Scientist: The target is an archaeal DUF371 domain-containing protein, possibly just one domain of it.
Target sequence: MVHEVTITFHGHRNVRALHRSTIEVTRDEHLTTRGDCIVGVKADKACRDLNALIGDIIRDDGREVRFTILVRGMEWRFTAKGCRMLTLEDDRSIVIRKSRYVCPRTLAIMSNASAIDMPREMVKMLMDESTRGLMIIEC
The starting antibody Fv, numbered sequentially along each chain: VH: EVQLVESGGGLVQPGGSLRLSCAASGFTFSLRLFHWVRQAPGKGLEWVASIESILGETYYADSVKGRFTISADTSKNTAYLQMNSLRAEDTAVYYCARYFPRHRSFDHLKYWGQGTLVTVSS VL: DIQMTQSPSSLSASVGDRVTITCRASQSIDDYFAWYQQKPGKAPKLLIYSFFLEVSGVPSRFSGSRSGTDFTLTISSLQPEDFATYYCQQKWGGLTTFGEGTKVEIK
What is the site like?

Colleague: It is mostly strands, with hydrophobic L70, L134 and I136 among charged residues such as E4, R66, E75, R77 and R132. Helical E121 also contributes. Bare residue names are the target's; antibody residues carry VH or VL. Every structure and outcome here is computed, not measured.

Scientist: The first trial combines VH L33Y, VH D107R, VL F52S and VL G93R. VH L33 grazes L70, VL G93 grazes M74 and E121, and the others make no lasting contact. Does this favor or disfavor binding?

Colleague: It favors predicted binding and becomes the incumbent. The pose shifts: VH Y33 rests on L70, VH R107 forms a salt bridge with E75, and VL R93 forms one with E121 while touching M74. VL S52 stays uninvolved. Pairing arginines with acids probably helps, though no replacement is isolated.

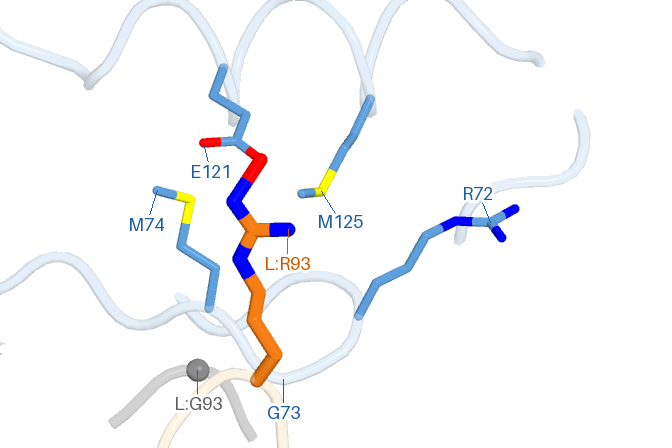
VL G93R near M74 and E121, with the old side chain gray, the new one orange and target residues blue. In every panel, a dashed line is a polar contact in that particular model; the text counts only contacts that most of the models share.

Scientist: Take VH E52A, VH I54Q, VH L55W and VH R107S. The first three original residues contact L134, VH L55 also meets T8, R132 and G133, and VH R107 pairs with E75. Where does this variant stand?

Colleague: Far behind the incumbent in predicted binding, with no reliable pose. Disturbing hydrophobic packing while removing a salt bridge may be too much.

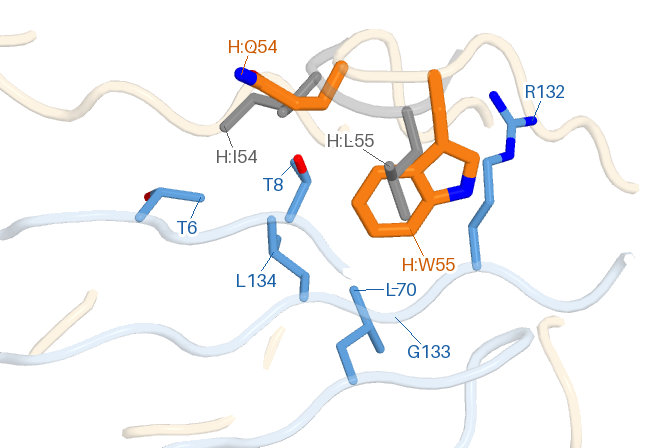
VH L55W and VH I54Q near T8, R132 and L134.

Scientist: Assume VH I54T, VH H103F, VL Y32G and VL R93P. The originals touch, respectively, T6 and L134, R66 and E138, E75 and R77, and M74 and E121. Is binding predicted to drop?

Colleague: Yes, it is. VH T54 keeps L134 and VL P93 keeps M74, but VH F103 only brushes R77 and VL G32 loses contact. The salt bridges to E121 and E75 both disappear, a plausible cause.

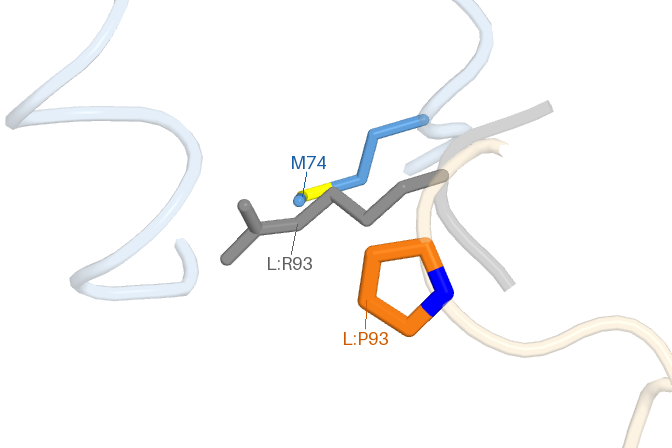
VL R93P beside M74.

Scientist: What about VL R93L alone, replacing the arginine against M74 and E121? Stronger or weaker?

Colleague: Much weaker, as predicted, and the model cannot place the antibody with confidence. Leucine could suit methionine but cannot pair with glutamate, suggesting that the positive charge matters here.

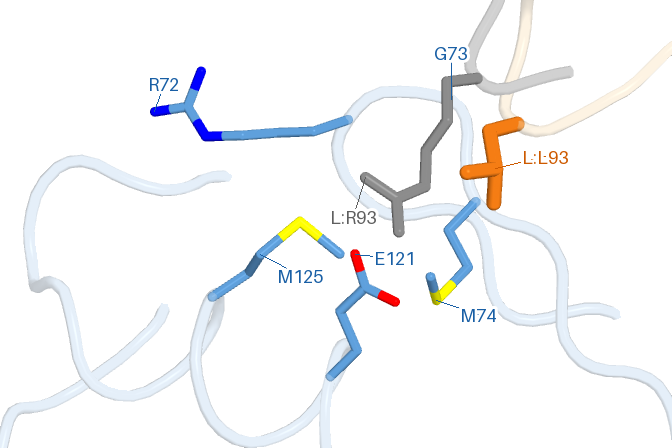
VL G93's position, undergoing VL R93L, near M74 and E121.

Scientist: Is VH H103F alone harmful or helpful? The histidine hydrogen-bonds to R66 and leans on E138.

Colleague: Roughly neutral in the prediction, so it is not kept. Phenylalanine lies against R66, R77, F78 and T79, with a backbone hydrogen bond to R77. Broader packing may just offset the histidine's lost interactions.

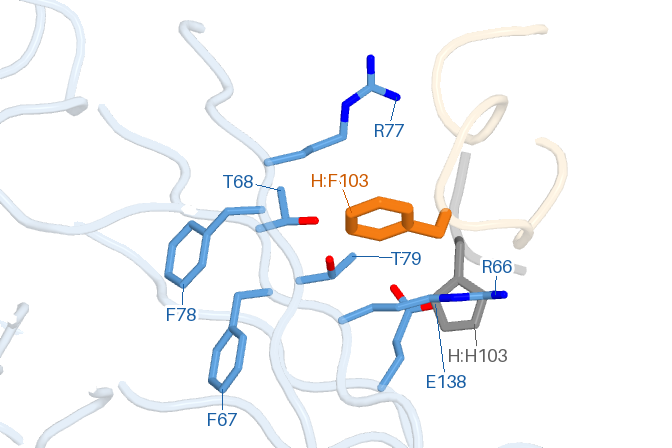
VH H103F among R66, R77, F78, T79 and E138.

Scientist: VH P101 only skims E138. Does VH P101L favor or disfavor binding?

Colleague: It is predicted to do neither, and the incumbent stays. Leucine merely skims E4 and E138, acids that offer a hydrophobic side chain little.

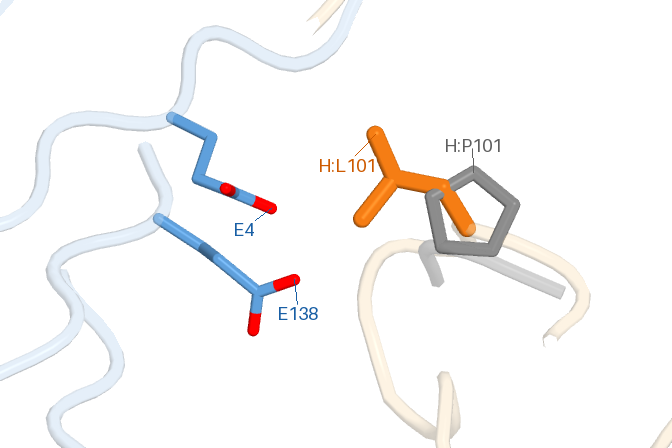
VH P101L near E4 and E138.

Scientist: Now combine VH P101L with VH L31P, VH R32Y and VL Y32H. VH P101 skims E138, VH L31 has no stable partner, VH R32 pairs with E4 and touches I136, and VL Y32 contacts E75 and R77. Where does that stand?

Colleague: Far ahead in predicted binding, making it the incumbent. In a shifted pose, VH P31 sits against E4, T6 and I136, and VH L101 reaches I136. VL H32 retains a hydrogen bond to E75, while VH Y32 is disengaged. Covering hydrophobic I136 may outweigh the lost salt bridges from VH R32 and VH R107, but the credit belongs to the combination.

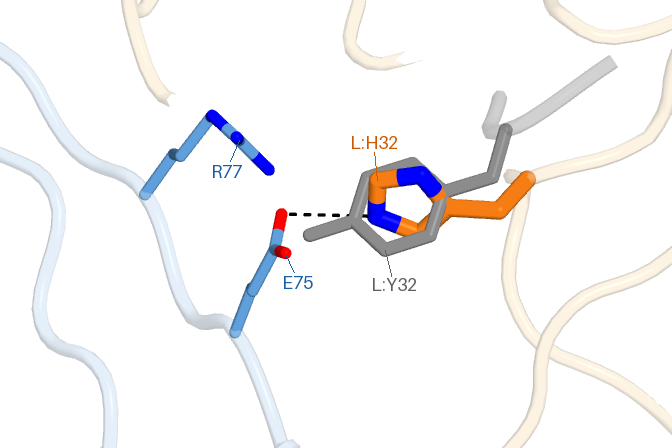
VL Y32H beside E75 and R77.

Scientist: Assume VH H103F on this incumbent, where the histidine contacts R66 and R77 and makes a backbone hydrogen bond to E138. Is binding predicted to drop?

Colleague: No, it is predicted to rise, and we keep it. Phenylalanine nestles against R66, F67, R77, F78 and T79, with backbone hydrogen bonds to R77 and E138, although VL K91 loses G73 and E75. The same replacement is neutral in the earlier background; perhaps this pose lets it add packing without giving up E138.

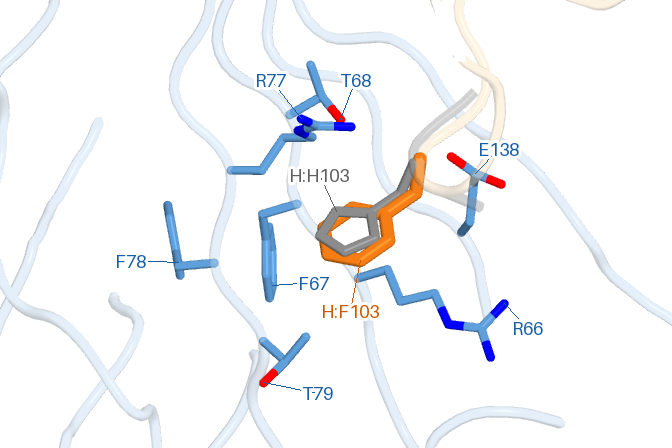
VH H103F among R66, F67, R77, F78, T79 and E138.

Scientist: Consider VH F34I, VH E57D and VH F106P. Neither phenylalanine holds onto the target, and VH E57 just brushes R72 and R132. Stronger or weaker?

Colleague: Stronger by prediction, so all three carry forward. VH D57 forms a salt bridge with R132, the shorter acid perhaps positioning its charge better. VH I34 and VH P106 remain out of contact but could influence loop shape.

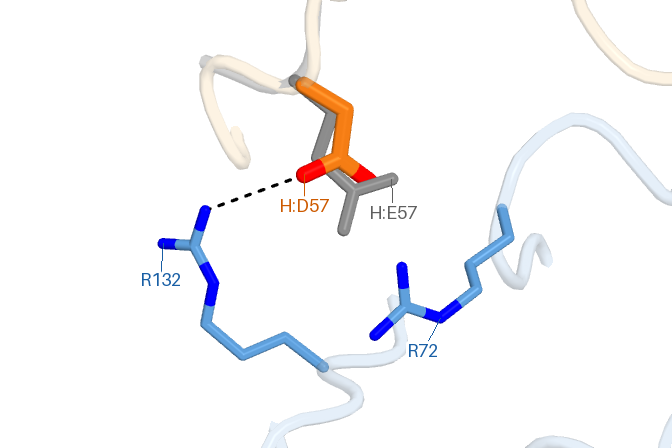
VH E57D near R72 and R132.

Scientist: VL W92 starts out against M74 and E121 but now has no lasting contact. Is VL W92R harmful or helpful?

Colleague: Neither, in the model, and it is not adopted. Arginine finds no partner either, which likely explains the indifference.

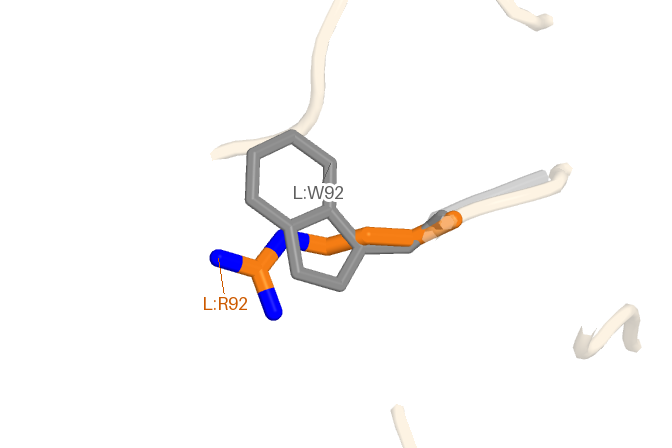
VL W92R, with no target residue close enough to draw.

Scientist: Take VH S30T, VH E52H, VH L55M and VH F103L. The originals, in order, hydrogen-bond to E4, touch L70, cover T8 and R132 through L134, and lie against R66, F67 and R77 through T79. Does this favor or disfavor binding?

Colleague: It strongly disfavors predicted binding, leaving no trustworthy pose. Reshaping both VH L55 and VH F103 may loosen two anchors, though the other replacements could contribute.

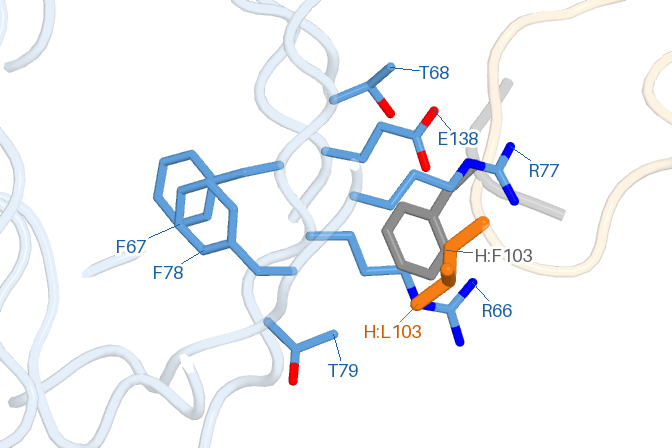
VH F103L near R66, F67, R77, F78 and T79.

Scientist: VL F33 makes no stable contact with the target. Where does VL F33L stand?

Colleague: Level with the incumbent in the prediction, so nothing changes. Leucine also stays off the target, and this hydrophobic exchange seems tolerated.

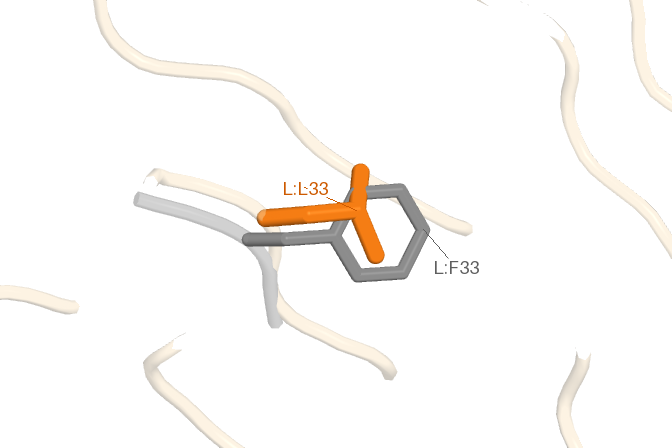
VL F33L, with no target residue near enough to show.

Scientist: Assume VH D57Y, VH L101F and VH R102K. The aspartate pairs with R132, the leucine covers I136, and the arginine grazes E138. Is binding predicted to drop?

Colleague: Yes, sharply, so they are discarded. VH Y57 contacts R72 and R132 and hydrogen-bonds to the latter's backbone, but the salt bridge is gone. VH F101 still meets I136, and VH K102 brushes R77. VH P31 loses T6 and VH E52 loses L70. Lost charge pairing and disturbed packing may both count.

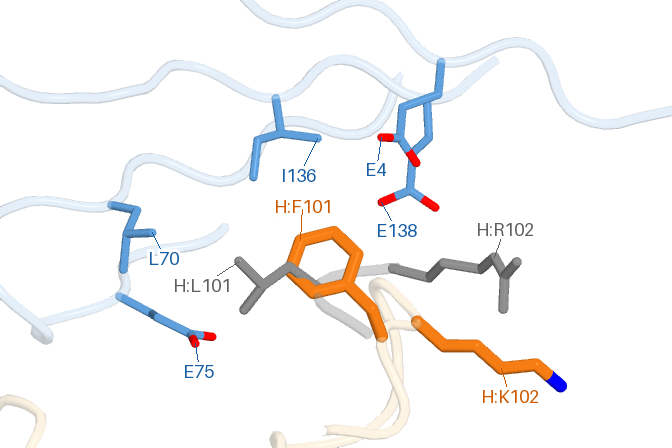
VH L101F and VH R102K near E4, I136 and E138.

Scientist: Consider VH I54V, VH D57N, VH L101I and VH F103G. The originals engage L134, R132, I136 and the patch around R66 and R77, respectively. Stronger or weaker?

Colleague: Predicted to be much weaker. VH V54 and VH I101 keep their hydrophobic partners, but VH N57 lets go of R132, and VH G103 retains only a backbone hydrogen bond to E138. VH R104 also loses its salt bridge with E64. The missing ring and charge pairs are likely causes.

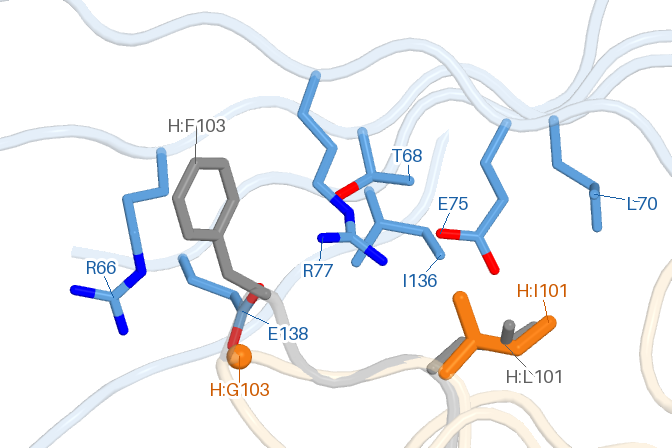
VH F103G and VH L101I near R66, R77, I136 and E138.

Scientist: Are VH E52V, VH L55R, VH Y59W and VH F103L harmful or helpful together? VH E52 touches L70, VH L55 covers T8 and R132 through L134, VH Y59 hydrogen-bonds to the G73 backbone, and VH F103 occupies the R66 and R77 patch.

Colleague: Very harmful, by prediction, with no dependable pose. Arginine beside R132 could be repelled, and leucine offers less surface than phenylalanine, but neither effect is isolated.

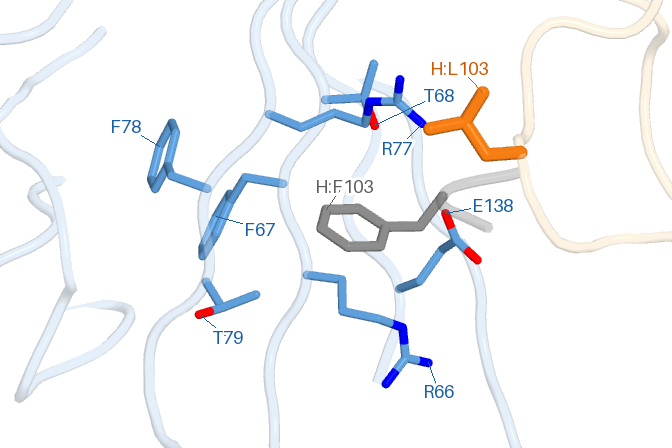
VH F103L near R66, R77 and F78, with the variant overlaid on the earlier design's pose.

Scientist: Which design is best overall?

Colleague: The incumbent established by VH F34I, VH E57D and VH F106P, with a confidently modeled interface and far better predicted binding than the start.
Final sequences: VH: EVQLVESGGGLVQPGGSLRLSCAASGFTFSPYYIHWVRQAPGKGLEWVASIESILGDTYYADSVKGRFTISADTSKNTAYLQMNSLRAEDTAVYYCARYFLRFRSPRHLKYWGQGTLVTVSS VL: DIQMTQSPSSLSASVGDRVTITCRASQSIDDHFAWYQQKPGKAPKLLIYSFSLEVSGVPSRFSGSRSGTDFTLTISSLQPEDFATYYCQQKWRGLTTFGEGTKVEIK

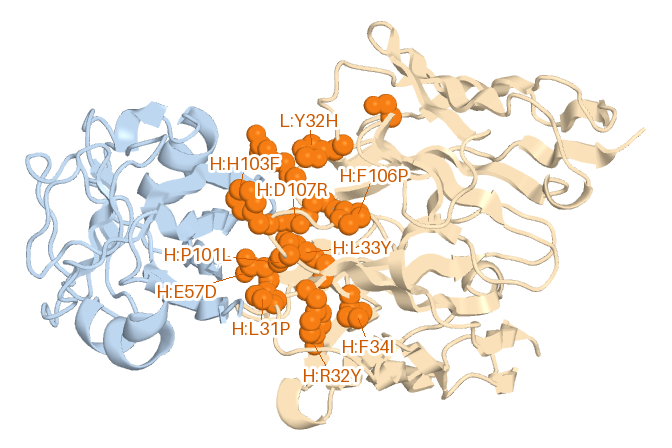
The final complex, target pale blue and binder pale orange, with side chains that differ from the start as orange spheres.

Scientist: What does this target want from a binder?

Colleague: The predictions favor hydrophobic packing supported by complementary charges. That means phenylalanine at VH 103 between the R66 and R77 strands, VH P31 and VH L101 on I136, VH I54 and VH L55 on L134, and VH Y33 on L70. They favor arginine at VL 93 facing E121, aspartate at VH 57 facing R132, and VH R104 and VH R107 facing E64 and E75. Single replacements support VL R93 and VH F103, the latter depending on its background; the rest is inferred from combinations and contacts.

The predictions argue against removing those charges, shrinking VH F103, or changing VH E52 and VH L55 together. Lone replacements at positions away from the target, such as VL 33 and VL 92, bring no predicted gain.